Tuning a nanobody against a SAM domain-containing protein

The target is a SAM domain-containing protein from Entelegynae spiders, possibly just one domain of it.

Target sequence: MTNKNCVSPANSNKDSDNSTNTNARPKLVFFWTNAEVLKWLRRHCEEYHTLYASLFLENDITGRSLLKMNDSTLERMGIKEKGHREVICTEILKLKLKSDILELKDLQKKKGEAL

Starting nanobody: QVQLVESGGGLVQAGGSLRLSCAASGSISSFNIMGWYRQAPGKERELVAAITSVGRTVYADSVKGRFTISRDNAKNTVYLQMNSLKPEDTAVYYCNFEQLDSSDDDDEFDDYWGKGTPVTVSS

A model of the two together, with the target as the first chain:
Amino acid sequence: MTNKNCVSPANSNKDSDNSTNTNARPKLVFFWTNAEVLKWLRRHCEEYHTLYASLFLENDITGRSLLKMNDSTLERMGIKEKGHREVICTEILKLKLKSDILELKDLQKKKGEAL
Amino acid sequence: QVQLVESGGGLVQAGGSLRLSCAASGSISSFNIMGWYRQAPGKERELVAAITSVGRTVYADSVKGRFTISRDNAKNTVYLQMNSLKPEDTAVYYCNFEQLDSSDDDDEFDDYWGKGTPVTVSS
């Protein structure tokens, strides 16, 4: 069954409660907890969150782990549908690039503040 | 706001080459990602390749070794060199631009899309 529930977040309403409630939201994906990874999966791939959240939980997938995942790690974790793995891998690739840009911005802000 | 102007699509025979270009203009920050997605009829839009403002690249497995993404930061232009084209590469190719606003603390990306440029690879 083909599913296109990977929703681009570009025009999605932001959950203001998430911004307001935590104060400790990690900027950098590398520091995301399992809970934050699952929130990302839900926002970007709601159907795959429904199908696979338990696998991400059981394997304690943190942001650090997520950034290292590829097709074979997803398959070993238990995601057997190749089409699903391809979509998840694509979202992880996009997240890697965004993580790099967030880190660059953070480093440049800290450099400017120190000077 | 950011505007994207794509060019370079068209019809080509299998084994041929095309080069796509996409120029970004408007309010461009230093914290951006440019890329190419494609969508064949009846299929989901899929990532082809992307490149950050500092030159880090990613590629879909289906295009590795055949396609090369590059950018000219002075022109805010991304290029996709497509070699060894196959009929399976037939799609509408969309330029994608994502950036962080350098002036605020909101670490959410603004996302922009081109209108798309058709590529047809005939056998």
């Amino acid at each position: 069954m083909t599913n296109k529930n990977c929703v681009s977040p570009a025009n999605s309403n932001k959950d203001s409660d998430n911004s307001t409630n935590t104060n400790a939201r990690p900027k950098l994906v590398f520091f995301w907890t399992n809970a934050e990874v699952l929130k990302w999966l839900r926002r970007h791939c709601e159907e795959y969150h429904t199908l696979y959240a338990s696998l991400f939980l059981e394997n304690d997938i943190t942001g650090r782990s997520l950034l290292k995942m590829n097709d074979s790690t997803l398959e070993r974790m238990g995601i057997k549908e190749k089409g699903h793995r391809e979509v998840i891998c694509t979202e992880i690739l996009k997240l890697k690039l965004k993580s790099d840009i967030l880190e660059l911005k953070d480093l440049q802000k800290k450099k400017g503040e120190a000077l | 706001q950011v505007q994207l102007v794509e060019s370079g699509g068209g019809l080509v025979q299998a084994g041929g080459s095309l080069r796509l270009s996409c120029a970004a203009s408007g309010s461009i920050s230093s914290f951006n990602i440019m890329g190419w997605y494609r969508q064949a009829p009846g299929k989901e839009r899929e990532l082809v390749a992307a490149i950050t403002s500092v030159g880090r690249t990613v590629y879909a497995d289906s295009v590795k070794g055949r396609f090369t993404i590059s950018r000219d930061n002075a022109k805010n232009t991304v290029y996709l060199q497509m070699n060894s084209l196959k009929p399976e590469d037939t799609a509408v190719y969309y330029c994608n631009f994502e950036q962080l606003d350098s002036s605020d603390d909101d670490d959410e990306f603004d996302d922009y899309w081109g209108k798309g440029t058709p590529v047809t690879v005939s056998s």

The site is a helical stretch of the target from T90 to Q108, rich in leucine and lysine, plus loops nearer its N terminus. Numbering runs sequentially along each chain and follows no antibody scheme. Every structure and binding outcome here is computed, and none is measured. Each candidate mutates the baseline, meaning the best nanobody so far.

Candidate 1. Is I33W/T52V predicted to be a downgrade from the baseline? Result: yes, a downgrade. In CDR1, I33 lies against target L97, K98 and I101. Tryptophan instead meets target T90, L93, K94 and L97 in a different pose, perhaps because its bulk cannot fit the original one. In CDR2, V52 keeps target L97 but loses I101.

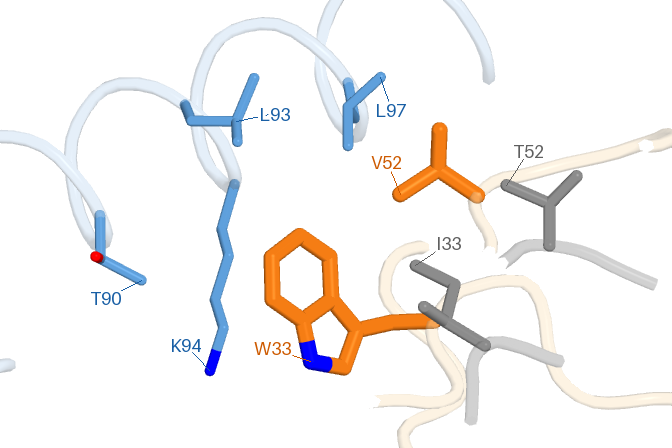
I33W/T52V near target T90, L93, K94 and L97, with the old binder overlaid on the new pose, old side chains gray, new ones orange and target residues blue. Each close-up shows one of several predicted models, with close polar atoms joined by dashes; the text goes by what most predictions agree on, which may be fewer bonds.

Candidate 2. Could T52H/D111R boost affinity for the target? Result: yes, a boost is predicted. H52 retains threonine's contacts with target L97 and I101 and adds a hydrogen bond to target D100. In CDR3, D111 only grazes target A10, whereas arginine hydrogen-bonds to the backbone of target P9. Either bond may help, and both mutations enter the baseline.

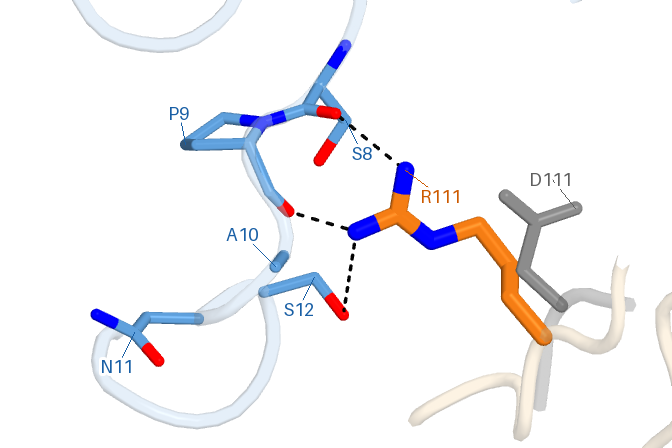
D111R beside the target loop from S8 to S12.

Candidate 3. Is modelled binding enhanced by V58D/Y59L? Result: no, greatly diminished. V58 in CDR2 rests on target L93 and L97. Aspartate puts a charge against those leucines and near the like-charged target D100, probably a costly arrangement. Position 59 loses its faint touch on target L93, the pose shifts, and H52's hydrogen bond disappears.

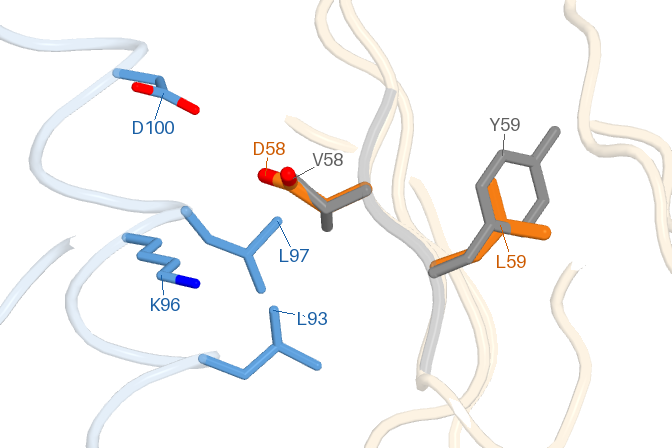
V58D/Y59L near target L93, K96, L97 and D100, with the old binder overlaid.

Candidate 4. Is T57I/D110Y expected to bind more tightly than the baseline? Result: yes, more tightly. The pose shifts, but neither position, in CDR2 and CDR3 respectively, holds a steady target contact before or after. The contacts leave this gain unexplained. Both mutations are kept.

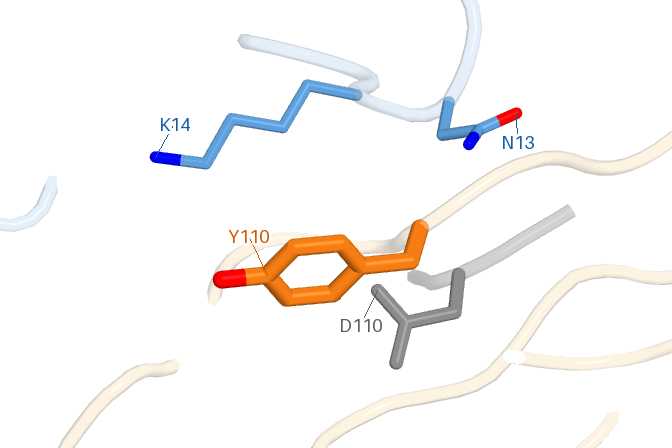
D110Y with target N13 and K14.

Candidate 5. Should H52T/Y110D count as a predicted downgrade? Result: yes, a downgrade. Threonine still touches target L97 and I101 but lacks histidine's hydrogen bond to target D100. That suggests the bond matters, although the reversal at 110, still without steady contact, could contribute.

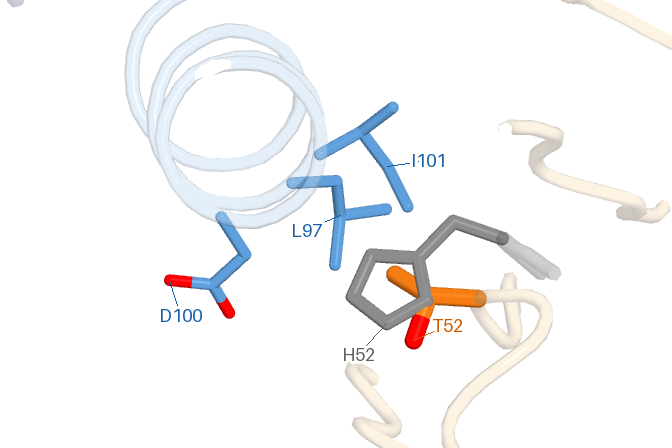
H52T with target L97, D100 and I101.

Candidate 6. Could F31I/Y112K strengthen binding? Result: no, it is predicted to weaken it sharply. F31 in CDR1 covers target L104, K105 and Q108, while the smaller isoleucine reaches only target I101 and L104. The pose shifts, and nanobody D101 and D104 lose their backbone hydrogen bonds to target K105. Position 112 in CDR3 has no steady contact either way, making the lost ring the likelier cause.

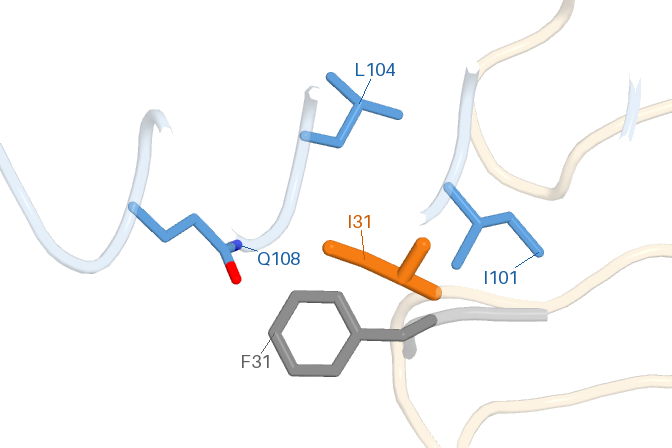
F31I near target I101, L104 and Q108, with the old binder overlaid.

Candidate 7. Does D106L/E108D enhance computed binding? Result: no, it is essentially unaltered. In CDR3, position 106 trades a backbone hydrogen bond to target K105 for packing against target W32, L95, K98 and L102. Position 108 still only brushes the target's loop. In the shifted pose, nanobody L100 loses target L102 and K105, so gains and losses may cancel. The baseline stands.

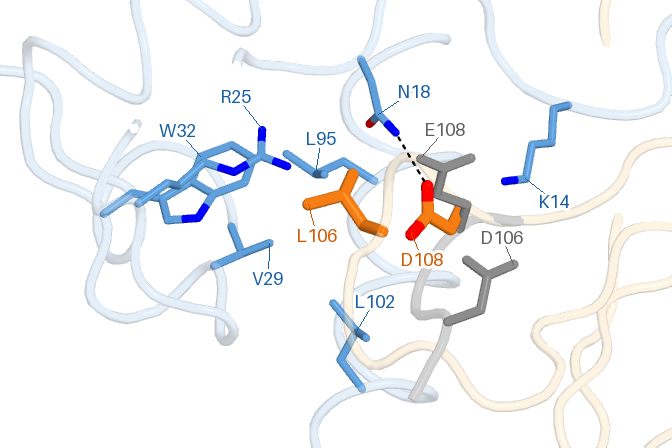
D106L/E108D near target K14, N18, W32, L95 and L102, with the old binder overlaid.

Candidate 8. Is D107E/F109Y predicted to bind more tightly? Result: no, far less tightly. In the baseline's CDR3, D107 forms salt bridges with target K27 and K105, and F109 sits on target K98, I101 and L102. The candidate has no reliable pose, so we can only suspect that the longer acid or the added hydroxyl fits poorly.

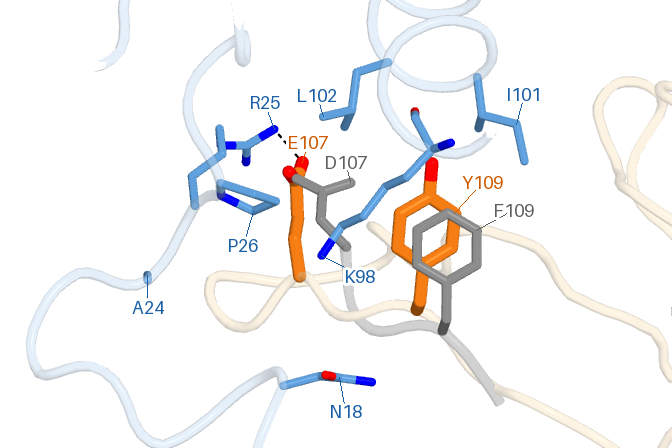
D107E/F109Y with target R25, K98, I101 and L102.

Candidate 9. Does V58L/R111Q rank as a downgrade in predicted binding? Result: yes, a downgrade. L58 adds target K94 to valine's contacts, and Q111 touches target S12, ending arginine's closeness to the like-charged target K94 and K98. Yet the pose shifts, separating nanobody L47 from target T90 and nanobody D107 from target K27. Leucine may be too large here.

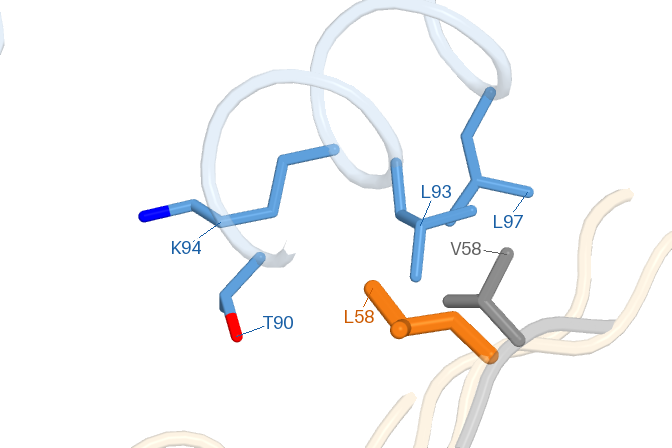
V58L with target T90, L93, K94 and L97.

Candidate 10. Could L100S/Y112L raise affinity? Result: no, a large drop is predicted. Nanobody L100 in CDR3 nestles against target I101, L102 and K105. Small, polar serine holds none of them, and the nanobody adopts another pose. Position 112 remains without steady contact, so lost hydrophobic packing is the plausible explanation.

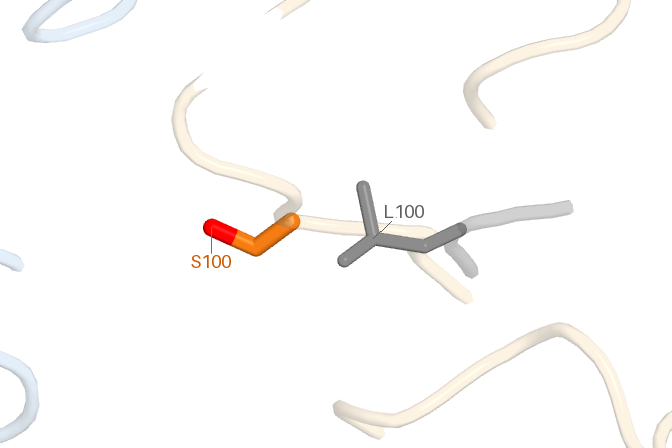
L100S with the old binder overlaid and no target residue close enough to draw.

Candidate 11. Is predicted binding enhanced by S53V/R111D? Result: no, essentially unaltered. Serine in CDR2 skims target I101, and valine skims I101 and L104. D111 ends the proximity to target lysines but makes no steady contact. Unless the mutations offset each other, arginine is not essential here. The baseline keeps S53 and R111.

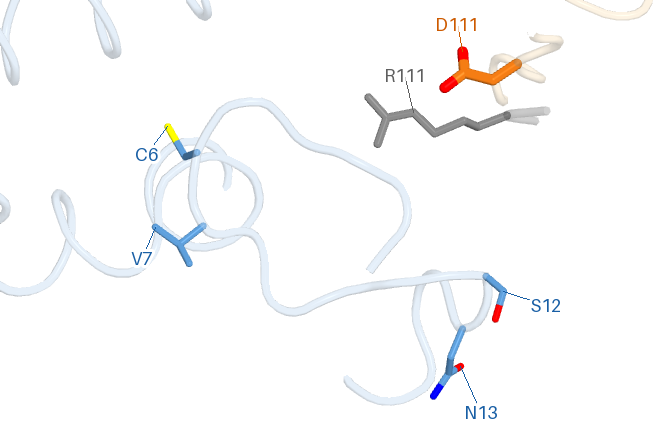
R111D with target C6, V7, S12 and N13.

Candidate 12. Should we expect F109Y/Y112D to bind more tightly? Result: no, far less tightly. No trustworthy pose emerges. Both candidates carrying Y109 share this fate, hinting that a hydroxyl is unwelcome by target K98, I101 and L102, though neither tests it alone.

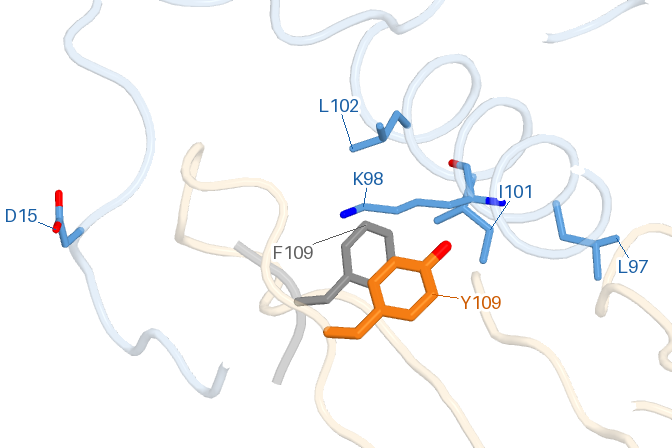
F109Y with target D15, L97, K98, I101 and L102.

Candidate 13. Is I33Q/Y59N a predicted downgrade? Result: yes, a large one. The model cannot place this candidate with confidence. Polar glutamine presumably suits target L97 and I101 less well than isoleucine does, but the loss of Y59, which grazes target L93, may also matter.

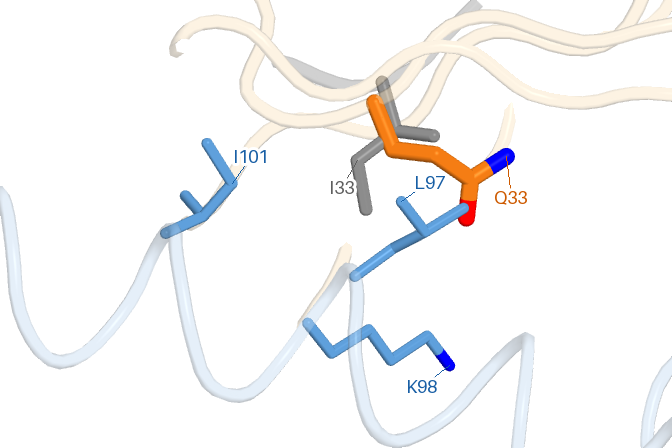
I33Q overlaid on the earlier pose, beside target L97, K98 and I101.

Candidate 14. Could F31L/F109L boost affinity? Result: no, the prediction is much weaker binding. L31 retains phenylalanine's contacts and adds target I101, while L109 loses target L102. The pose shifts, and nanobody I33 lets go of target K98. Flat rings may fill these surfaces better, but this pair cannot tell us which one matters.

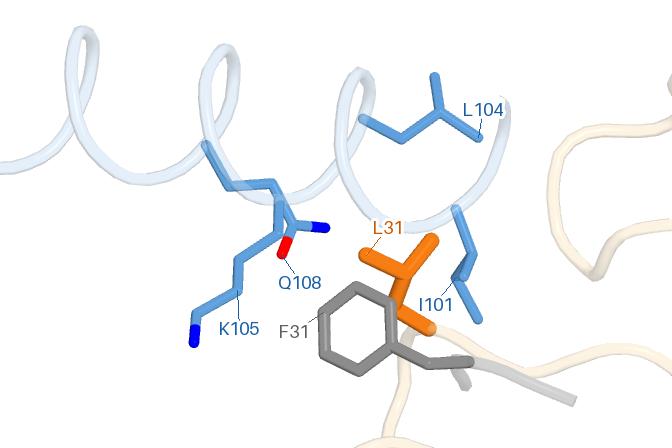
F31L with target I101, L104, K105 and Q108.

Candidate 15. Does H52N/F109L/Y112K enhance modelled binding? Result: yes, it is enhanced. Asparagine's amide preserves the hydrogen bond to target D100 and adds one to the backbone of target L97. Nearby, nanobody V54 gains target D100 and L104. L109 touches only target K98, and K112 has no steady contact. The closer CDR2 fit is a plausible cause, and all three mutations are carried forward. Since F109L and Y112K are tolerated here, suspicion in candidates 6 and 14 falls more heavily on losing F31.

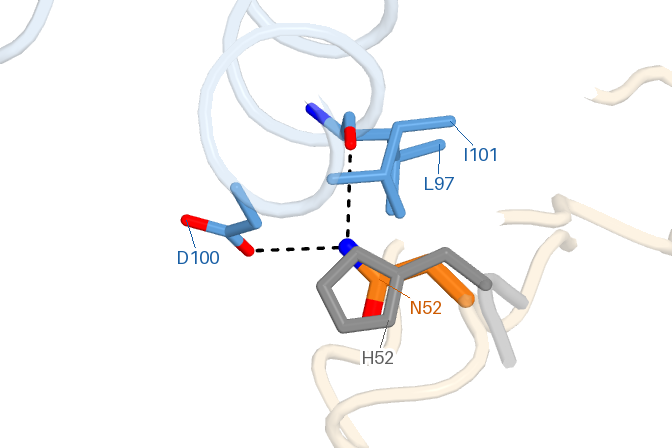
H52N with target L97, D100 and I101.

Candidate 16. Is R56Y/L100F expected to bind more tightly? Result: no, far less tightly. Tyrosine in CDR2 still lies along target K96, L97 and D100 but cannot replace arginine's salt bridge to D100. Nanobody F100 swaps target K105 for K98 as the pose shifts. Either the missing charge or the added bulk could be responsible.

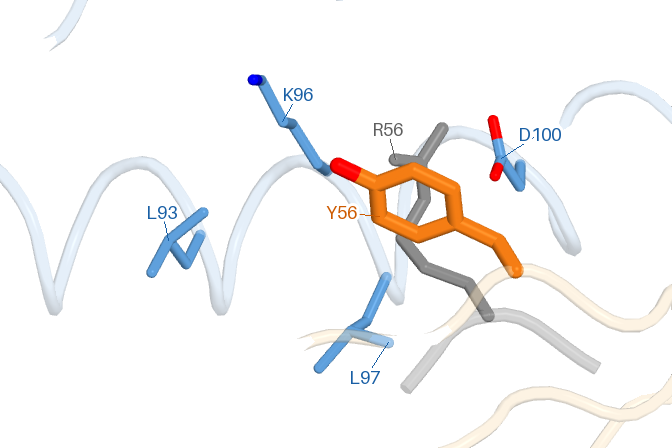
R56Y with target L93, K96, L97 and D100.

Candidate 17. Would N32P/S53N be a downgrade in computed binding? Result: yes, a downgrade. Proline in CDR1 touches target I101 more fully than asparagine does, while position 53 still only skims it. However, nanobody F31 loses target L104, K105 and Q108 in the shifted pose, possibly because rigid proline reshapes the loop.

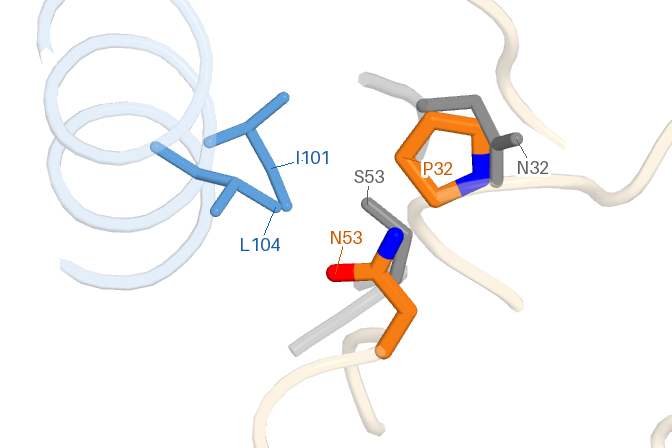
N32P/S53N with target I101 and L104.

The best design is candidate 15, which carries T52N/T57I/F109L/D110Y/D111R/Y112K relative to the start. Its predicted binding is far better, and its modelled interface is confident.

Final nanobody: QVQLVESGGGLVQAGGSLRLSCAASGSISSFNIMGWYRQAPGKERELVAAINSVGRIVYADSVKGRFTISRDNAKNTVYLQMNSLKPEDTAVYYCNFEQLDSSDDDDELYRKWGKGTPVTVSS

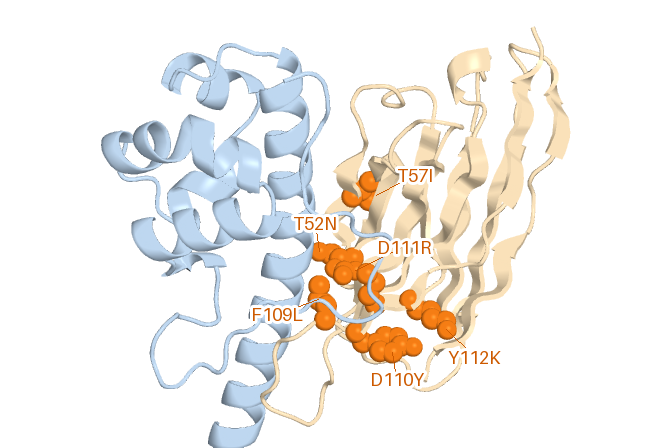
The final complex, with the target pale blue, the nanobody pale orange and side chains that differ from the start as orange spheres.

What does this target want? The predictions favor hydrophobic cover along its helix: an aromatic ring at nanobody 31 over target L104, K105 and Q108, isoleucine at 33 on target L97 and I101, valine at 58 on target L93 and L97, and leucine at 100 on target I101 and L102. They also favor polar partners for the charges, with a hydrogen bond donor at nanobody 52 and arginine at 56 facing target D100, and aspartate at 107 between target K27 and K105. Nanobody 109 accepts phenylalanine or, in the final setting, leucine.

The predictions argue against polar or bulkier side chains at nanobody 33, 58 and 100, tyrosine at 109, and changes that dislodge F31. Because every candidate combines mutations, each of these preferences remains an inference.